# Reading a nanobody interface, one substitution at a time

The target, an antibiotic biosynthesis monooxygenase from Tritonibacter litoralis: MELKTTKDILLMTKTHIVAVTFKPKSEHLTAFAEAMQSVKSELPLVDGCTGVRVMTHHDDPAVFMLIEDWESADKHATHINNLVASGAWAGLENMLAEQPTSVILAHL
The starting nanobody (VHH), numbered straight along the chain: QVQLVESGGGSVQPGESLRLSCQASGRISRLFAVAWYRQAPGKQRELVARIFISTETKYGDSAWGRFTISRDNTRNTVYLQMTSLNVEDTAVYYCNGIHLARSPDDEGYDYWGRGTQVTVSS

The two are predicted to dock like this:
């Protein structure tokens, strides 16, 4: 298979971008923030993750938003499956006031 | 990477108590959760107790009001206080640590200690 351009190569390796919003229960806000500090430093070490930004909503610090860069949807799905299998995902959900939301993003 | 080392196991008589310790070589406060599991001969490994970074706890059916999990970050240790022990509690007890993001050595999202034997017999 012949690649056409450098731009085509970059598009073939384009990141899978996930934006996630978490709203922890008020009683878990401090512990959740500590968990997110760990995610900020450790998620880029996970196979297939190329970066993460961990932020809070400017006007509501109880709303956390993550922008995650992944090599592929499969690498991201594997990460989520591992969180589920370990029990970490269920534990995370128990800290939240509502279900997390996520969207898949693309560069403009 | 985090190493988990269990201690405090041993032989006791029914009705007695034991306290198991799980000491981390790394930063136990970075773990999202720490749990105790046990495995008796010929049985599947089962959850005994888990403590989350939030300090919330979850207990398996086997713990039924007799066991308490706690964490001491200054000693970098998680404890399992076991009371009213009976023969059915005889097992190898394993410490398990859980991350929200795995370590770079590709070992998965949890870590296991080598286990400590608890034997309850008259």
């Amino acid at each position: 298979m012949e690649l056409k351009t450098t731009k085509d190569i970059l598009l073939m390796t384009k990141t899978h971008i996930v934006a996630v919003t978490f709203k922890p229960k008020s009683e878990h806000l401090t512990a959740f923030a500590e968990a997110m500090q760990s995610v900020k430093s450790e998620l880029p070490l996970v196979d297939g993750c190329t970066g993460v930004r961990v932020m809070t909503h400017h006007d509501d610090p109880a709303v956390f938003m993550l922008i995650e860069d992944w090599e592929s949807a499969d690498k991201h799905a594997t990460h989520i499956n591992n969180l589920v299998a370990s029990g970490a995902w269920a534990g995370l959900e128990n800290m939240l006031a509502e279900q997390p939301t996520s969207v898949i993003l693309a560069h403009l | 990477q985090v190493q988990l080392v269990e201690s405090g196991g041993g032989s006791v008589q029914p009705g007695e108590s034991l306290r198991l310790s799980c000491q981390a070589s790394g930063r136990i406060s970075r773990l999202f959760a720490v749990a105790w599991y046990r495995q008796a001969p010929g049985k599947q490994r089962e959850l005994v107790a888990r403590i989350f970074i939030s300090t919330e706890t979850k207990y398996g059916d086997s713990a039924w009001g007799r066991f308490t999990i706690s964490r001491d970050n200054t000693r970098n240790t998680v404890y399992l206080q076991m009371t009213s022990l009976n023969v059915e509690d005889t097992a190898v007890y394993y410490c398990n640590g859980i991350h929200l993001a795995r370590s770079p050595d590709d070992e998965g999202y949890d870590y296991w200690g080598r286990g400590t034997q608890v034997t309850v017999s008259s």

The structures are models, and every statement about binding rests on a computed score for the interface, not on a measurement.

The modelled site is helical. At its centre is a nonpolar patch that includes the target's A35, V39, A88, G91, L92 and M95, edged by polar and acidic residues such as H28, E34 and E42. In the nanobody, F32 in CDR1 lies against A88, G91, L92 and M95. CDR2 adds F52 on G91, I53 on E34 and A35, S54 on H28 and M95, and an E56 hydrogen bond to H28. CDR3 supplies I98, H99, L100, A101, P104 and Y109. Each candidate below is compared with the baseline, the best design at that point.

## E56P + Y109D

Q: E56 hydrogen-bonds to the target's H28. Y109 hydrogen-bonds to H79 and packs against H79, N82 and L83. What if they become proline and aspartate?

A: The candidate ranks far worse, and the baseline stays. The model finds no trustworthy placement, so there are no new contacts to read. Proline cannot offer E56's side-chain hydrogen bond, and aspartate lacks tyrosine's ring; either loss may matter, and the pair cannot be separated.

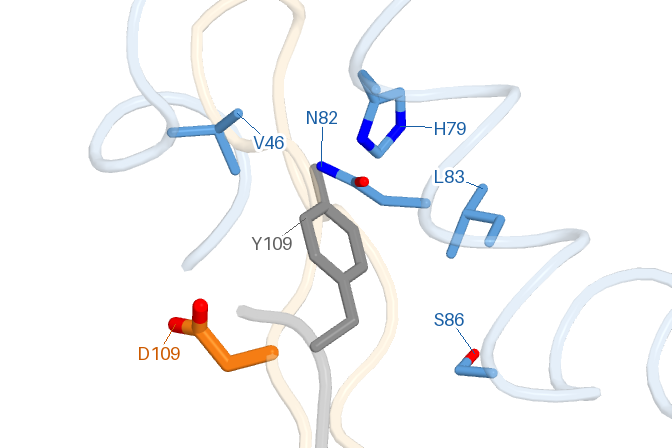
Y109D, with the old side chain in gray, the new one in orange and the target's V46, H79, N82, L83 and S86 in blue; the variant is laid onto the earlier pose. Here and below, any dashes link polar atoms that lie close in one sampled model; the text counts only contacts that most of the models share.

## R30P + S54T

Q: R30 only grazes the target's S38 and S41, while S54 packs against H28 and M95. How do proline and threonine fare there?

A: This one ranks worse, so neither substitution is kept. T54 holds the same two neighbours and P30 merely brushes E34 and S38, but H99 loses its hydrogen bond to E42. Proline is rigid and has no polar side-chain group, which may be part of the cost.

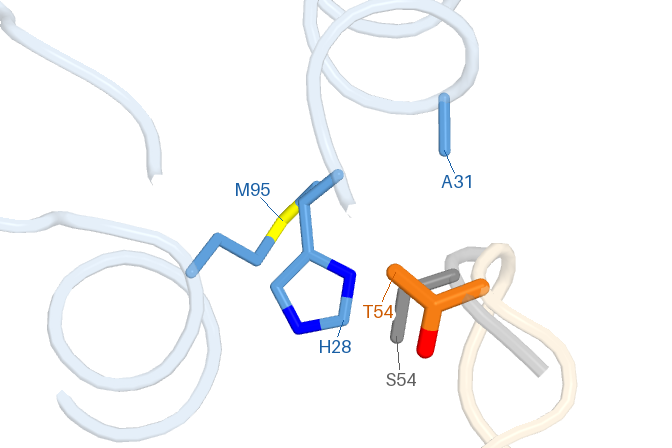
S54T near the target's H28, A31 and M95.

## R102L

Q: R102 sits at the edge of the interface, lightly touching the target's E42, L45 and V46. Does it matter if the charge gives way to leucine?

A: Hardly: the candidate ranks level with the baseline, which is retained. L102 now packs against E42. Leucine gives up a positive charge beside an acid but adds nonpolar surface, and the two may roughly cancel.

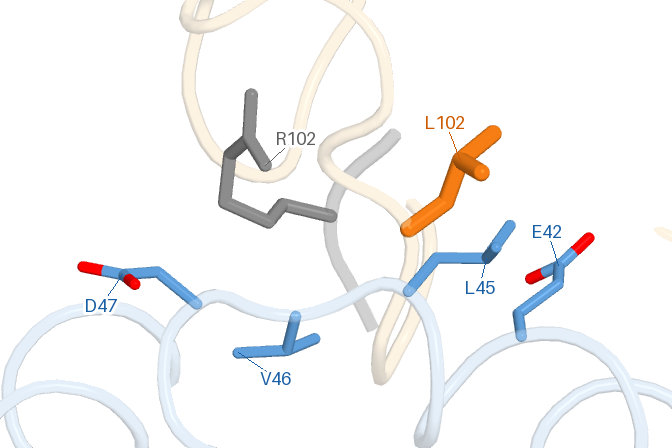
R102L near the target's E42, L45, V46 and D47.

## I53M + A101R

Q: I53 packs against the target's E34 and A35, and A101 against E42 and L43. What do a longer nonpolar side chain at 53 and a large charged one at 101 do?

A: Predicted affinity falls sharply, and both changes are dropped. No reliable pose remains. Arginine is far bulkier than alanine and may not fit at 101, but methionine was never tested apart from it.

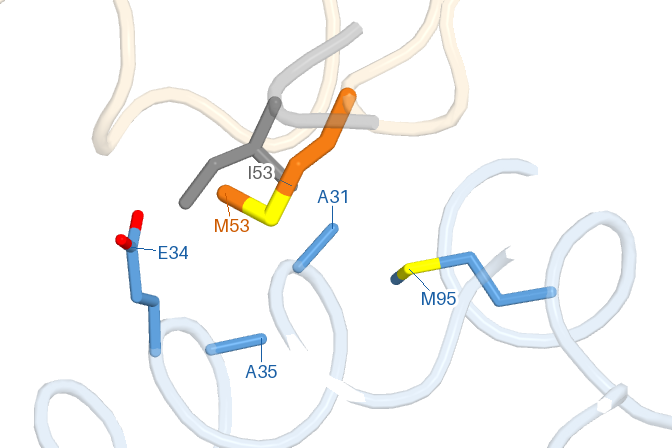
I53M near the target's A31, E34, A35 and M95.

## F52L

Q: F52 packs against the target's G91. Can leucine, nonpolar but without a ring, do the same job?

A: Not fully. The candidate ranks worse, and F52 stays. L52 only skims G91, probably because it is smaller and lacks the flat aromatic face.

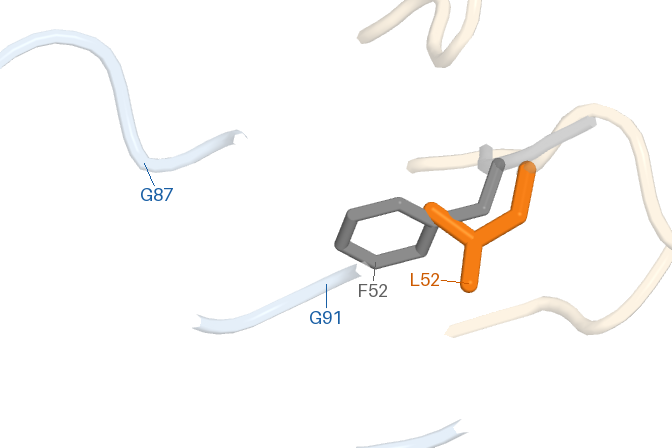
F52L near the target's G87 and G91.

## F52T + I53R

Q: The baseline has F52 on the target's G91 and I53 on E34 and A35. What if this nonpolar pair becomes threonine and arginine?

A: It ranks far worse, leaving the baseline unchanged. The binder has no dependable position in the model. Threonine is small and partly polar, a poor stand-in for phenylalanine, though arginine's share of the damage is unknown.

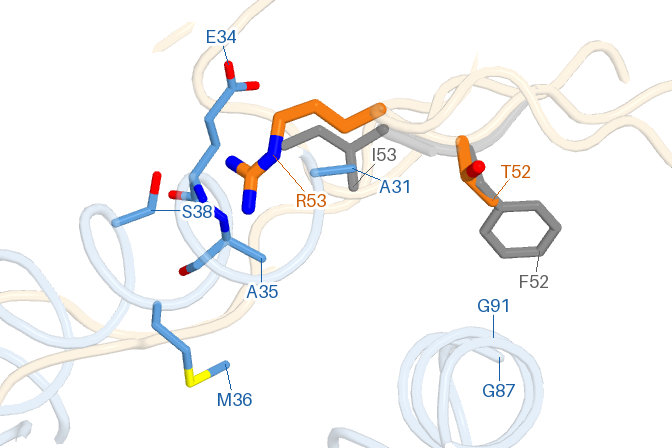
F52T and I53R laid onto the earlier pose, near the target's A31, E34, A35, M36, S38, G87 and G91.

## I98E

Q: I98 packs against the target's S86 and A88. What happens when a negative charge takes its place?

A: The ranking barely moves, and I98 is retained. E98 makes no lasting contact with the target. F32 loses M95, S54 loses H28 and H99 loses its bond to E42, while E56 gains a hydrogen bond to N94. These contacts do not explain why the result is so even.

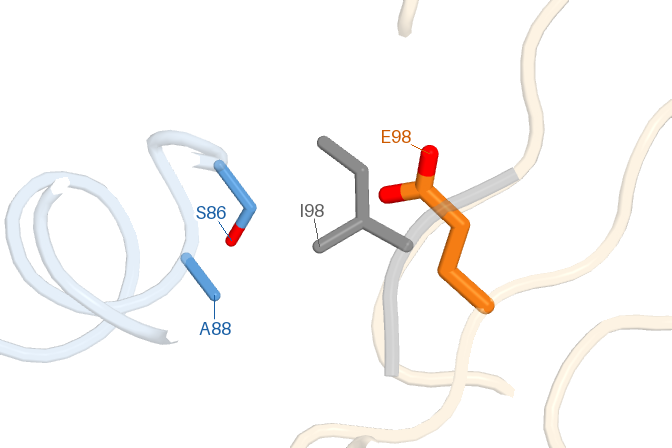
I98E near the target's S86 and A88.

## H99Q + Y109G

Q: H99 hydrogen-bonds to the target's E42, and Y109 bonds to H79 while packing against H79, N82 and L83. What do glutamine and glycine make of these roles?

A: The candidate is expected to reduce affinity severely, so both are discarded. The pose cannot be trusted. Glycine has no side chain to replace tyrosine's ring and hydroxyl, a likely problem, but the two changes came together.

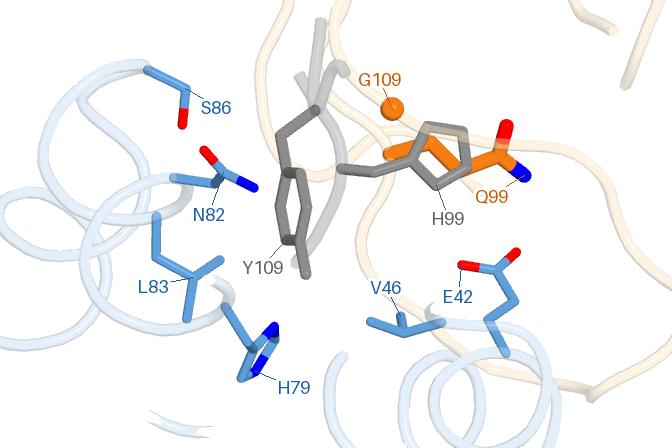
H99Q and Y109G laid onto the earlier pose, near the target's E42, V46, H79, N82, L83 and S86.

## H99R

Q: H99 has a hydrogen bond to the target's E42. Would arginine, with its full positive charge, make more of that acid?

A: It does form a salt bridge with E42, yet the candidate ranks about the same and H99 remains. One polar link has replaced another, with no predicted gain.

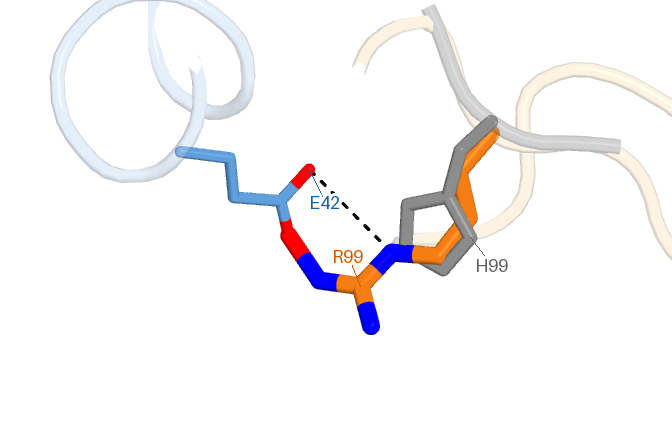
H99R beside the target's E42.

## F32Y + R102F

Q: F32 packs against the target's A88, G91, L92 and M95, while R102 grazes E42, L45 and V46. What follows from adding a hydroxyl at 32 and a ring at 102?

A: A steep drop in rank, so neither is adopted. The model gives no convincing pose. Tyrosine would bring a polar group to a nonpolar patch, which may hurt, but phenylalanine at 102 could equally be responsible.

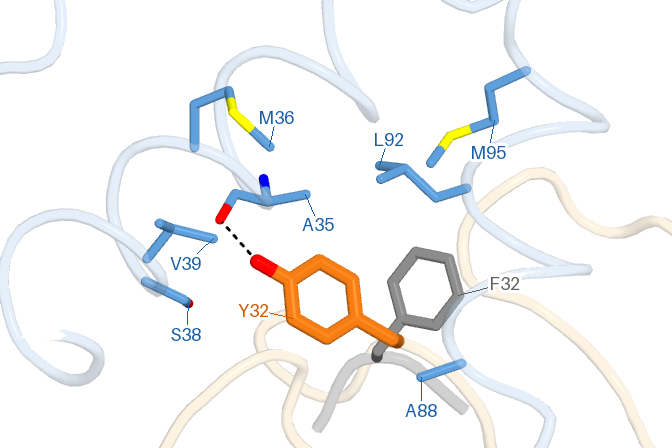
F32Y near the target's A35, M36, S38, V39, A88, L92 and M95.

## I98L

Q: I98 packs against the target's S86 and A88. Does it matter if the same nonpolar bulk is branched differently, as leucine?

A: It does: the candidate ranks better and becomes the baseline, carrying L98 forward. L98 keeps A88 but not S86. Around it, E56 bonds to and packs on N94, and R102 forms a salt bridge with E42 as H99 loses its bond there. Leucine's different shape may let the loop settle better.

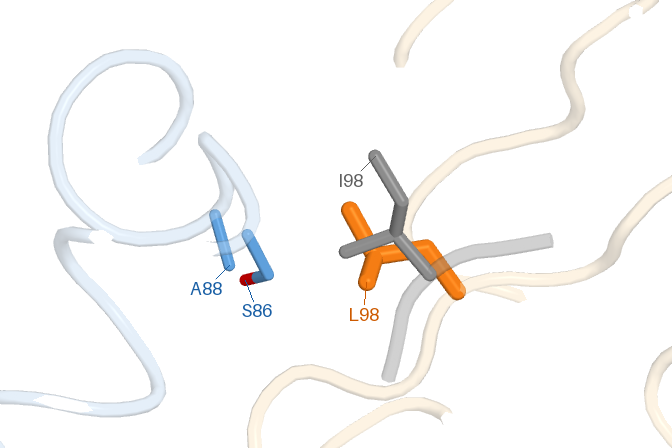
I98L near the target's S86 and A88.

## F52A

Q: F52 still packs against the target's G91. What if nearly all of its side chain is removed?

A: The candidate ranks far worse, and F52 is kept. No credible pose survives. Alanine is much smaller than leucine, which cost less here, so lost nonpolar bulk is a reasonable explanation.

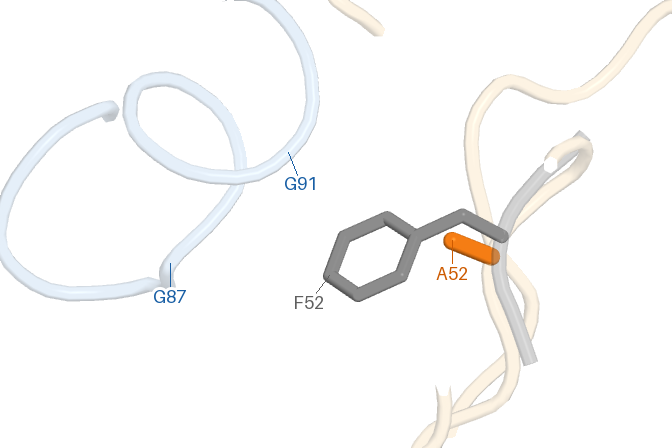
F52A near the target's G87 and G91.

## F52A + I53G

Q: In the baseline, F52 touches the target's G91 and I53 packs against A31 and M95. Can CDR2 manage with both side chains cut back?

A: Predicted affinity is much lower, and the baseline stands. Neither new residue holds a steady contact. R30's backbone bond to S38, S54's packing on M95 and E56's bond to N94 also go, although L98 gains S86. Losing the ring at 52 probably contributes, as F52A fails alone.

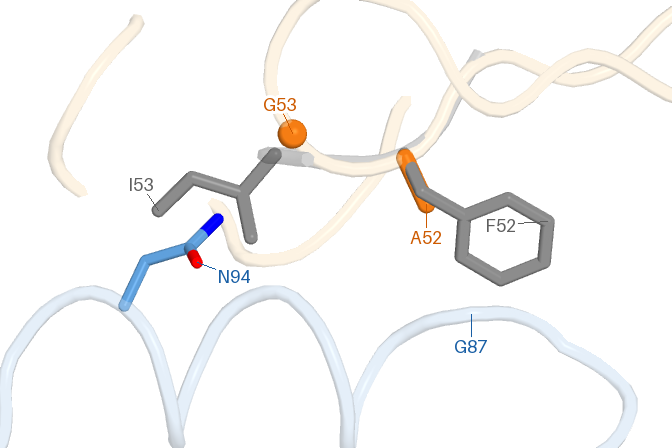
F52A and I53G near the target's G87 and N94, with the old binder laid onto the new pose.

## F32N + Y109W

Q: F32 packs against the target's A88, G91, L92 and M95; Y109 now barely meets E42. What do asparagine and tryptophan bring?

A: The candidate ranks far worse, and nothing is carried over. The modelled placement is unreliable. Asparagine is small and polar where the patch is nonpolar, a plausible cause, but tryptophan's effect is not isolated.

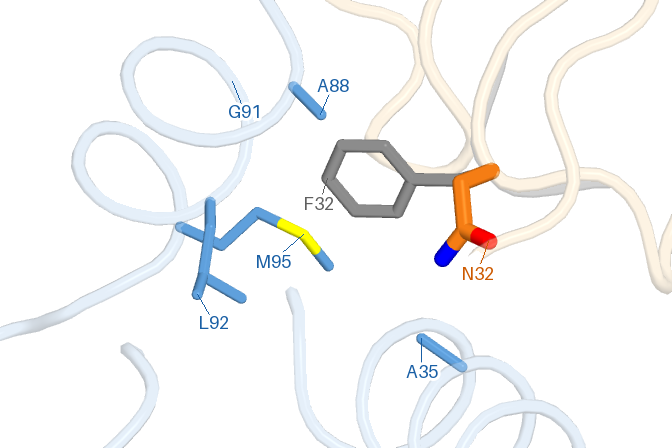
F32N laid onto the earlier pose, near the target's A35, A88, G91, L92 and M95.

## I53G + H99P

Q: I53 packs against the target's A31 and M95, and H99 against E42. What if one becomes glycine and the other proline?

A: The candidate is expected to enhance affinity, and both substitutions join the baseline. G53 and P99 themselves touch little, but the binder shifts: R30 packs on E42, F52 moves from G91 to M95, and S54's backbone hydrogen-bonds to E34. S54's packing on M95 and E56's bond to N94 are lost. Less bulk at 53 may allow the shift, though proline's part is unresolved.

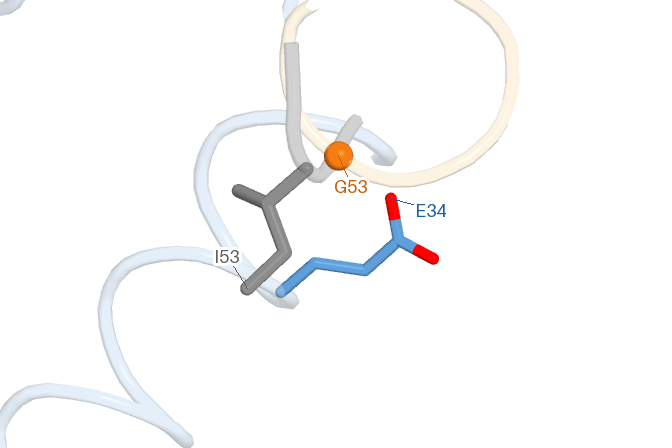
I53G near the target's E34, with the old binder laid onto the new pose.

## R30N + S103N

Q: R30 packs against the target's E42 and forms a salt bridge with it, while S103 only brushes L45. What does asparagine do at both positions?

A: The candidate ranks better, and both asparagines are carried forward. N30 hydrogen-bonds to S41 and E42; N103 bonds to the backbone of L45 and D47 and packs on V46 and D47. F32 loses A88 and L100 loses L92. The new hydrogen bonds may outweigh the lost charge pairing, but the two changes cannot be credited separately.

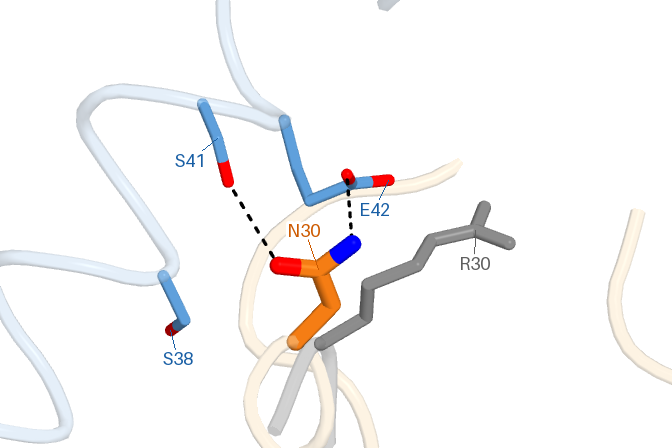
R30N near the target's S38, S41 and E42.

## L98G

Q: L98 packs against the target's A88. Is a side chain needed there at all?

A: Apparently so, because glycine ranks far worse and L98 stays. No sound pose is left. As glutamate at 98 ranked level without steady contact, glycine's added flexibility in the loop may matter as much as the lost packing.

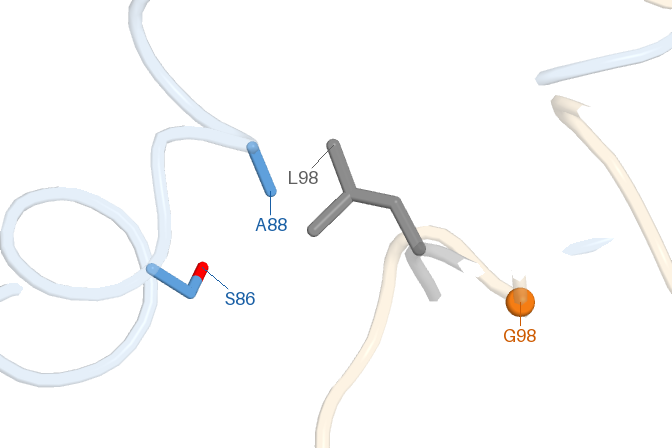
L98G near the target's S86 and A88.

## G53R

Q: G53 just touches the target's E34. Could arginine exploit that acid?

A: It forms the salt bridge with E34, yet the candidate ranks far worse, and glycine is retained. The pose shifts, costing N30's bond to S41 and the packing of F32 on A35 and F52 on M95. Arginine's bulk probably disturbs more than its charge repays.

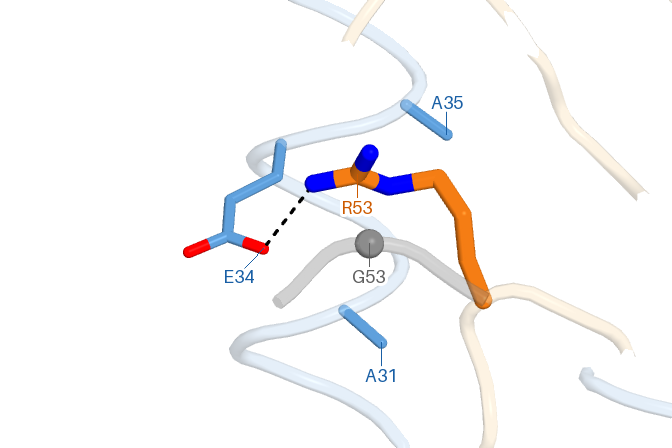
G53R near the target's A31, E34 and A35.

## F32P + L100I

Q: F32 packs against the target's A35, G91, L92 and M95, and L100 against A35, V39 and A88. What if they become proline and isoleucine?

A: Predicted binding suffers badly, so both originals remain. The model offers no firm pose. Proline lacks the aromatic ring, while isoleucine is chemically close to leucine, so proline is the likelier culprit, though unproven.

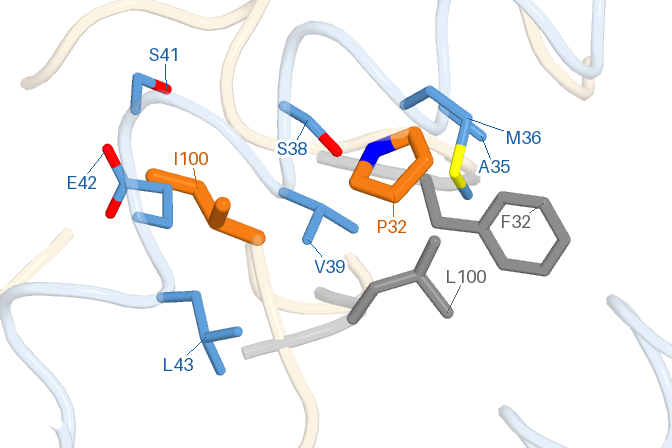
F32P and L100I laid onto the earlier pose, near the target's A35, M36, S38, V39, S41, E42 and L43.

## What this target wants from a binder

The overall best design carries R30N, I53G, I98L, H99P and S103N, and ranks far better than the start: QVQLVESGGGSVQPGESLRLSCQASGRISNLFAVAWYRQAPGKQRELVARIFGSTETKYGDSAWGRFTISRDNTRNTVYLQMTSLNVEDTAVYYCNGLPLARNPDDEGYDYWGRGTQVTVSS

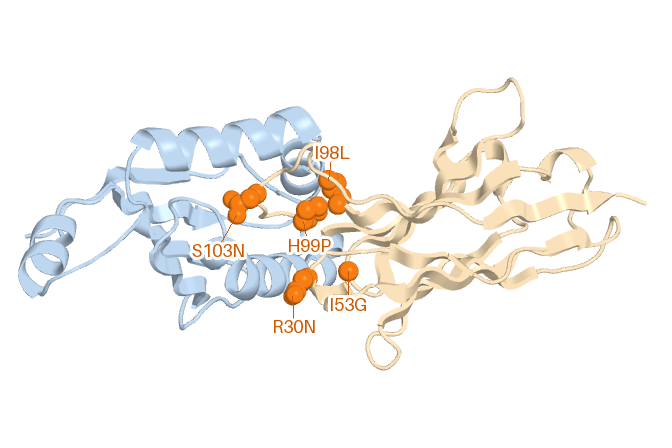
The whole final complex, with the target in pale blue, the binder in pale orange and the side chains that differ from the start as orange spheres.

The predictions favor a nonpolar core ringed by well-placed polar contacts. Position 52 has the clearest lesson: it wants phenylalanine, since leucine ranks worse and alanine far worse. F32 and L100 fill the patch around the target's A35, and keeping them is prudent, but every change there came in a pair. Leucine suits 98; glycine there is best avoided.

At 53, small looks best: glycine arrived in a better-ranked pair, and arginine in its place ranks far worse despite its salt bridge to E34. Charge alone is a weak guide, as H99R also reached an acid without gaining rank.

At the rim, asparagine at 30 and 103 reaches the target's S41, E42, L45 and D47, a promising pair whose shares are unknown. E56, which bonds to H28, and Y109, which packs on N82 and S86, are sensible to keep, though their replacements were tested only in combination. Position 102 is more forgiving, at least of leucine.